User: The target is chorismate mutase from Lapidilactobacillus.

Target sequence: MLEQERAEIDQIDQQLMPLLAQRLQVGQRIAAVKHQHQLPLVDRRREAQVYEQIGQRVPAEQAEYVRTLYADILLVSKQYQARLIKAWQDEADGQSAPDADQSKLK

Starting minibinder: SEEERKKMLREIAEVIKEVLIPAVKTAKKAIDEVKGKDKEKAERLRRVHANLKEAYRFAHHFGPQGDPDIVDFYKELAAFYINQLKAILQ

The two are predicted to dock like this:
């Protein structure tokens, strides 16, 4: 009844799920650059470019649905980046405290 | 400008006070009502509760920048987690 269609969805999902994880991994490297160069977490120009590309890459009838999916993708990616940046900022604050001298070890 | 920065600081404080704190409290109360009764629902609620608390802490952390994009981001993130909470509670 739906076995072939479900098998095709499963095959797509097997590719899609690792690509989403890869996207987050690239986001981790982006977060590192933002932290190192004190760049803003949110980049509205880049996000607008992503939304524009959706209209160029998917059929017009699906574009609005894909934009809806991408709203969540971008939101979750930003929070993932925020977690990394905050963690690195917290480490830098701890490391900017006076270096532990020998008294700390005793 | 300084006036724009002060406006953004008030807006993020309002998101924290009027949206995030009540959502965290609602999630906590829901956990207390179902723990010991429905393990799967309690775990879903704990995940959303943790995410709402994180959004609360991060709004405090990034909000002092006075950046309107940060204000919009945390409004969107709060709505995202609140919709998840509503879906669990219905």

Every structure and effect on binding described here is computed rather than measured.

In the first trial, which direction does binding move with D67E and F73A?

Reply: Sharply downward, the predictions say. The binder's Phe73, on helix 3, rests against target Leu41, Val42, Leu75, Lys78 and Gln79, while its loop residue Asp67 only grazes target Pro40. The variant cannot be placed reliably on the target. Losing the large ring is the likelier cause, though this pair does not isolate it. The starting design remains the baseline.

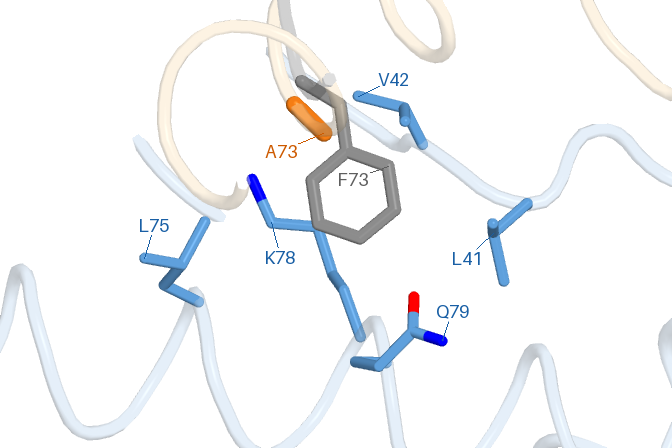
F73A laid onto the earlier design's pose, with the old side chain in gray, the new one in orange, and target Leu41, Val42, Leu75, Lys78 and Gln79 in blue. Throughout, dashed lines are the polar contacts of just the one model drawn; some don't hold up in repeat predictions, and the text doesn't count them.

User: True or false: the variant with F62Y and L77F binds less tightly than the baseline.

Reply: True, it is predicted to bind far less tightly. In the baseline, binder Phe62 on helix 2 meets target Ala82 and Ile85, and binder Leu77 on helix 3 meets target Leu75 and Gln79. No dependable binding mode emerges for the variant. Both mutations add bulk, so crowding at either site is plausible.

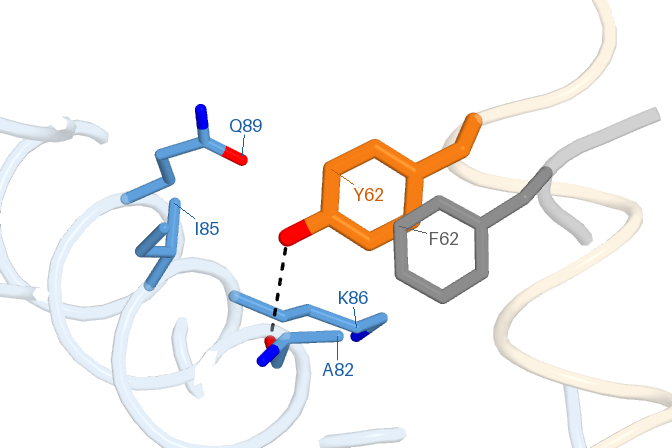
F62Y beside target Ala82, Ile85, Lys86 and Gln89.

User: Does the variant with D69E and F73E gain or lose affinity?

Reply: It loses a great deal of predicted affinity. Binder Asp69, on helix 3, originally touches target Val42 and forms a salt bridge with target Arg44, but the variant's placement is too uncertain to assign contacts. D69E keeps the charge, whereas F73E brings a carboxylate to a largely hydrophobic patch, making it the stronger suspect.

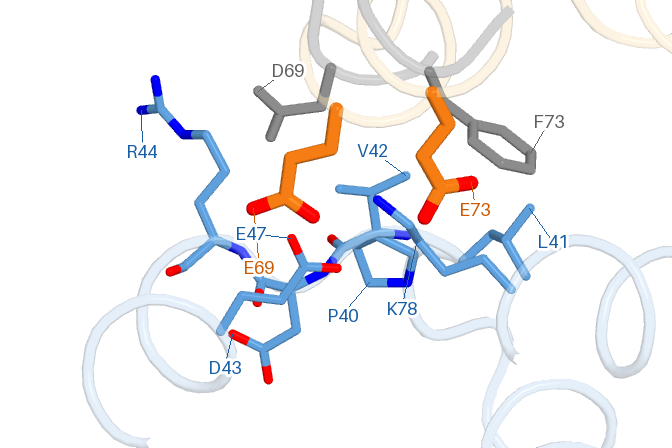
F73E and D69E laid onto the earlier design's pose, near target Leu41, Val42, Arg44 and Lys78.

User: What's the likely effect of R5K?

Reply: Likely no real change in predicted binding. Neither arginine nor lysine at this binder position on helix 1 keeps in touch with the target, and the positive charge is conserved. The mutation is not kept.

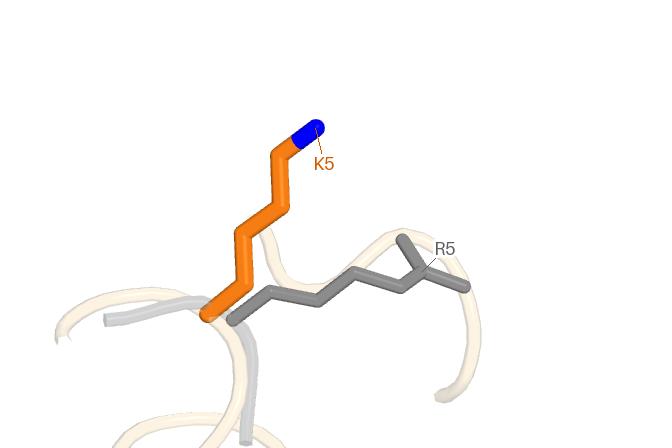
R5K, with no target residue close enough to be drawn.

User: How would F73Q change the interaction with the target?

Reply: It is predicted to weaken it severely, leaving no trustworthy bound arrangement. This trial isolates binder position 73. Glutamine is uncharged but polar, and probably cannot replace the ring against target Leu41, Val42 and Leu75. A need for hydrophobic bulk also fits the alanine and glutamate variants.

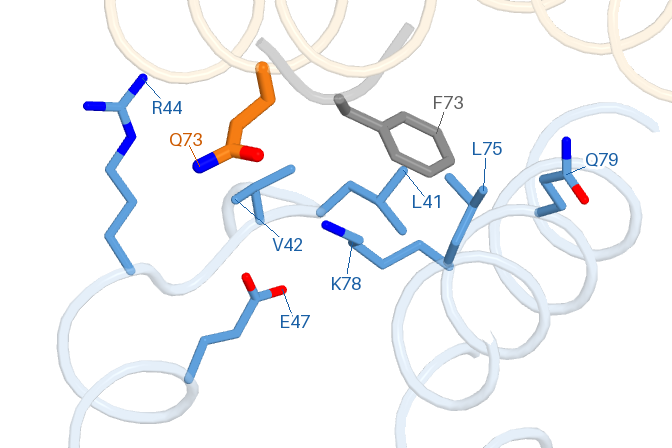
F73Q among target Leu41, Val42, Leu75, Lys78 and Gln79.

User: Do T26E and F58L impair binding?

Reply: No, they greatly improve predicted binding, and the pair enters the baseline. Binder position 26, on helix 1, has no lasting target contact before or after. On helix 2, Phe58 lies against target Ala82, Arg83 and Lys86, and Leu58 retains Ala82 and Lys86. Elsewhere, binder Asn51 and Tyr81 gain hydrogen bonds to target Gln79, with Tyr81 also leaning against it. The smaller leucine may let the helices settle better, but neither mutation can be credited alone.

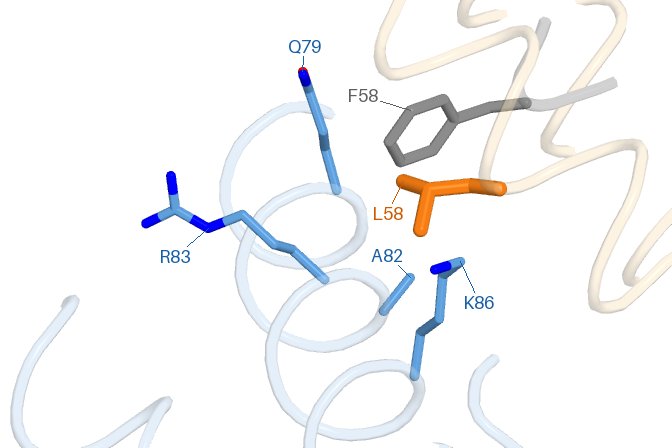
F58L beside target Gln79, Ala82, Arg83 and Lys86.

User: Which direction does binding move with I21V and R57F?

Reply: Nowhere; the prediction stays about flat. Binder Ile21, on helix 1, brushes target Leu105, and valine brushes both Lys104 and Leu105. Binder Arg57, on helix 2, skims target Lys86 and Asp101, whereas phenylalanine settles against Gln102 and Leu105. Binder Tyr56 also gains a hydrogen bond to the backbone of target Asp101. These added contacts bring no evident benefit, so the baseline stands.

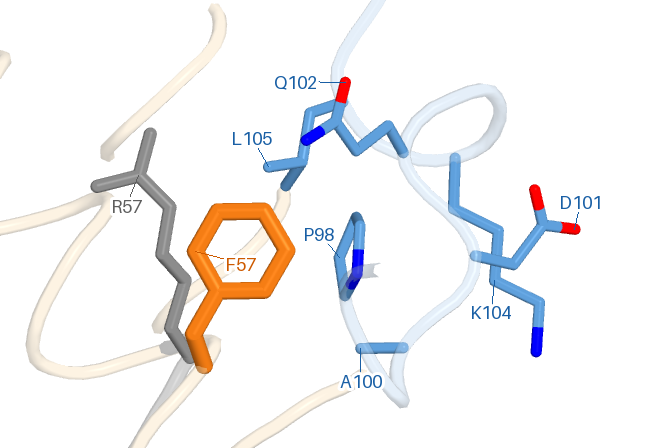
R57F near target Asp101, Gln102, Lys104 and Leu105.

User: True or false: the variant with Y56D and Y81N binds less tightly than the baseline.

Reply: True, its modelled binding is much weaker. Binder Tyr56, on helix 2, gives up its contact with target Lys104, and Tyr81, on helix 3, loses its hydrogen bond and packing with target Gln79. Neither shorter replacement engages the target steadily. Binder Asn51, Phe62 and Phe80 also lose their links to target Gln79, Lys86 and Val76, respectively, suggesting a wider loosening.

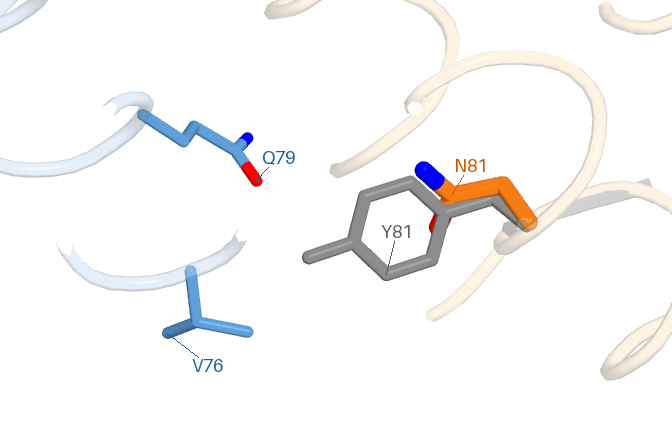
Y81N beside target Val76 and Gln79.

User: Does the variant with L58D and H61Q gain or lose affinity?

Reply: It loses heavily in computed affinity. On the baseline's helix 2, Leu58 covers target Ala82 and Lys86, while His61 lies along target Lys86 and hydrogen-bonds to target Gln89. The variant finds no convincing position on the target. Burying aspartate's charge where leucine sits is probably costly, although losing histidine may contribute.

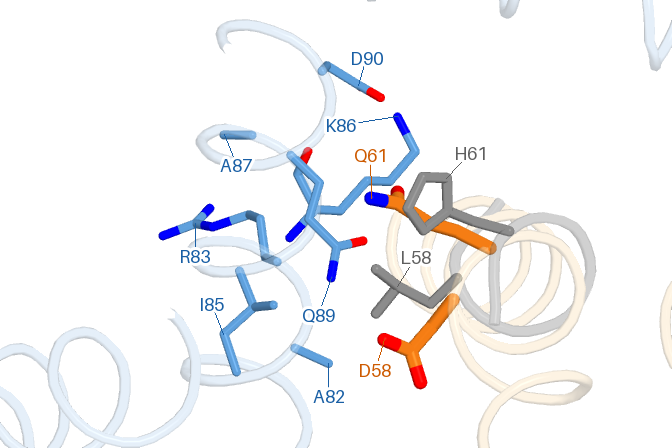
L58D and H61Q laid onto the earlier design's pose, near target Ala82, Lys86 and Gln89.

User: What's the likely effect of Y81Q?

Reply: Likely a large loss in predicted binding. Binder Tyr81 both presses against target Gln79 and hydrogen-bonds to it, while glutamine hardly reaches it. Binder Asn51 again loses its bond to that residue. This single mutation suggests that polarity is not enough, and that tyrosine's reach and rigid ring support the network around target Gln79.

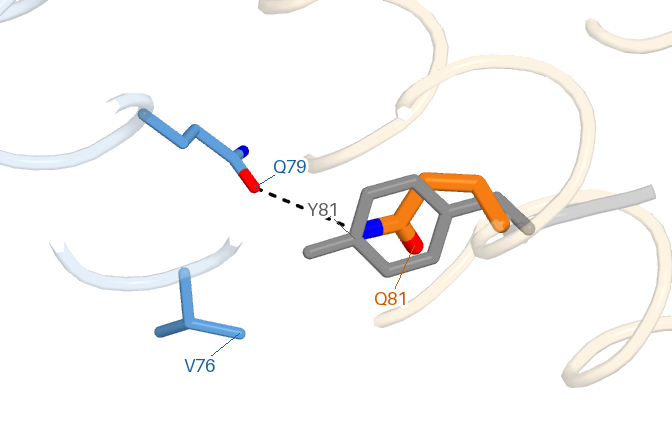
Y81Q beside target Val76 and Gln79.

User: How would R57Y change the interaction?

Reply: The predictions suggest it would hardly change. Tyrosine trades binder Arg57's glancing contacts for a hydrogen bond to target Gln102 and packing against target Leu105. As with phenylalanine, extra contact with the target's C-terminal stretch seems to earn little, and the mutation is not kept.

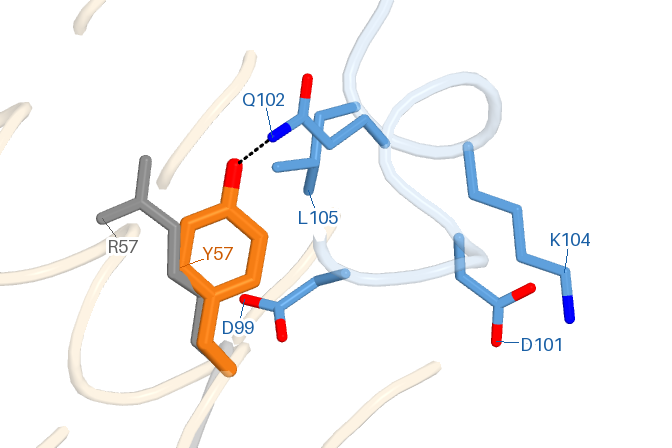
R57Y near target Asp101, Gln102, Lys104 and Leu105.

User: Does R57I impair binding?

Reply: No, predicted binding is left intact. Isoleucine rests against target Lys86, which arginine only skims. Binder Tyr56 gains the backbone hydrogen bond to target Asp101, while binder Phe73 loses contact with target Gln79. These shifts may cancel or simply be minor. The baseline is unchanged.

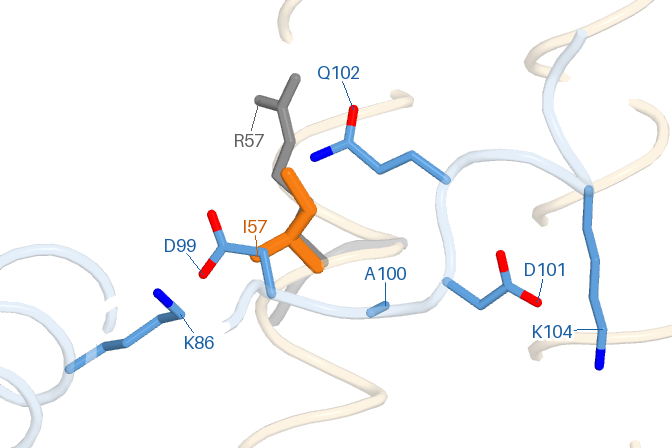
R57I near target Lys86, Asp101 and Gln102.

User: Which direction does binding move with H61I and D69E?

Reply: Steeply downward, as modelled. Binder Glu69 preserves aspartate's contacts with target Val42 and Arg44, including the salt bridge. Binder Ile61 still meets target Lys86, but its side chain cannot hydrogen-bond to target Gln89. Binder Asn51 and Tyr81 also lose their bonds to target Gln79, and binder Phe62 parts from target Lys86. The contacts point toward H61I, but the longer glutamate could also shift the binder.

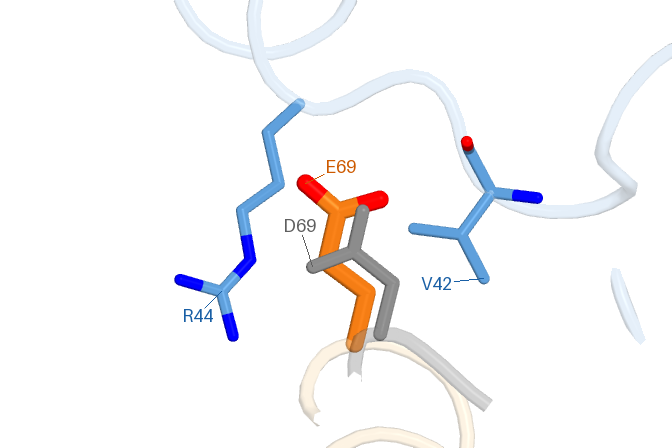
D69E beside target Val42 and Arg44.

User: True or false: the Y74L variant binds less tightly than the baseline.

Reply: False; it is predicted to bind more tightly and becomes the baseline. Binder Tyr74, on helix 3, only grazes target Ala82, and leucine makes no persistent target contact. However, neighbouring Phe73 now reaches target Ala82, and binder Tyr56 bonds to the backbone of target Asp101. That bond also appears in neutral trials, so a better fit for Phe73 is the more plausible, though indirect, explanation.

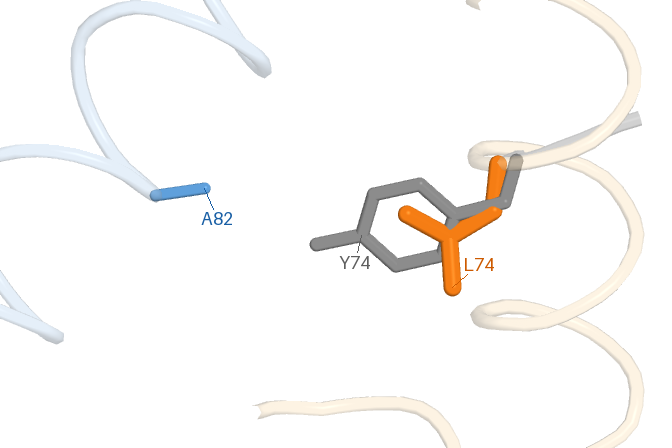
Y74L beside target Ala82.

User: Does the R57K variant gain or lose affinity?

Reply: Neither; expected affinity is roughly conserved. In this baseline, binder Arg57 lightly touches target Lys86 and Gln102. Lysine keeps the charge and lies more fully against Gln102, apparently to little effect. Arginine stays.

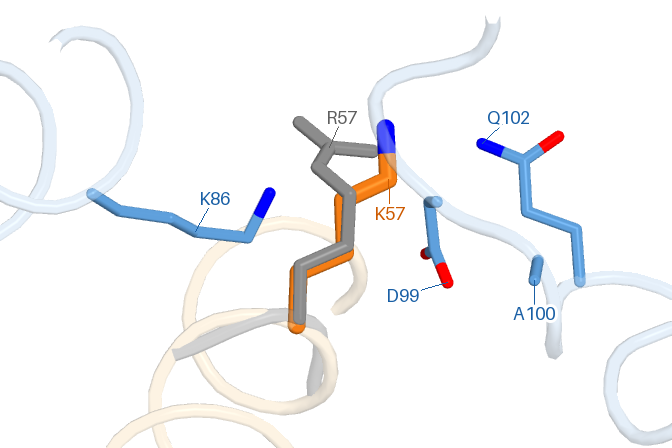
R57K near target Lys86, Asp99, Ala100 and Gln102.

User: What's the likely effect of R57I together with K86I?

Reply: Likely no real change in computed binding, and neither is kept. Binder Ile57 again rests on target Lys86, replacing arginine's faint contacts. The binder's own position 86, on helix 3, has no stable target contact as either lysine or isoleucine.

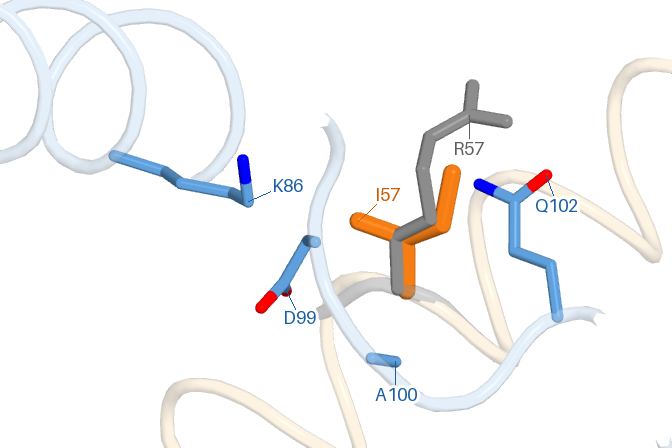
R57I near target Lys86, Asp99, Ala100 and Gln102.

User: Which design is best overall?

Reply: The one carrying T26E, F58L and Y74L, which has a confidently modelled interface and is predicted to bind far better than the start.

Final sequence: SEEERKKMLREIAEVIKEVLIPAVKEAKKAIDEVKGKDKEKAERLRRVHANLKEAYRLAHHFGPQGDPDIVDFLKELAAFYINQLKAILQ

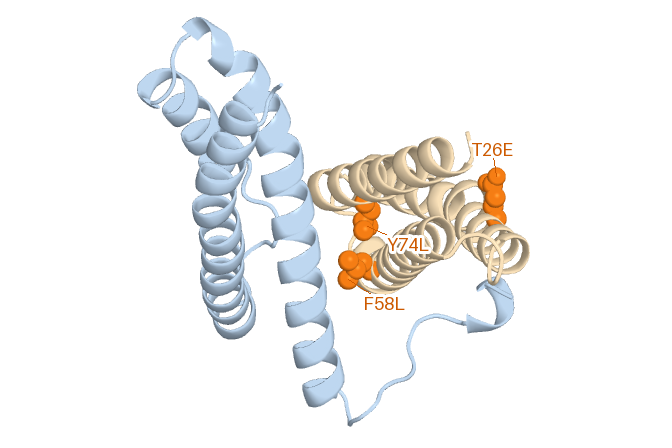
The whole final complex, with the target in pale blue, the binder in pale orange, and the side chains changed by T26E, F58L and Y74L as orange spheres.

User: What does this target want from a binder?

Reply: The predictions favor a hydrophobic face on binder helices 2 and 3, supported by well-placed polar groups. On helix 3, they favor a large nonpolar side chain at 73, where phenylalanine spans target Leu41, Leu75, Lys78, Gln79 and Ala82. They also favor Tyr81, which joins binder Asn51 and Glu54 in hydrogen-bonding to target Gln79, and leucine over tyrosine at 74. Single mutations support these preferences.

Paired mutations suggest, less firmly, keeping binder Leu58, Phe62 and Leu77 for hydrophobic packing, and His61 for its bond to target Gln89. Binder Asp69 and Glu54 form salt bridges with target Arg44 and Arg83, respectively, and binder Ile70 and Phe80 extend the nonpolar face, though no trial isolates their contributions.

Binder position 57 tolerates varied side chains without predicted gain. The predictions argue against small or polar residues at 73 and shorter amides at 81 and, more tentatively, against charge at 58, replacing His61, or enlarging 62 and 77 together.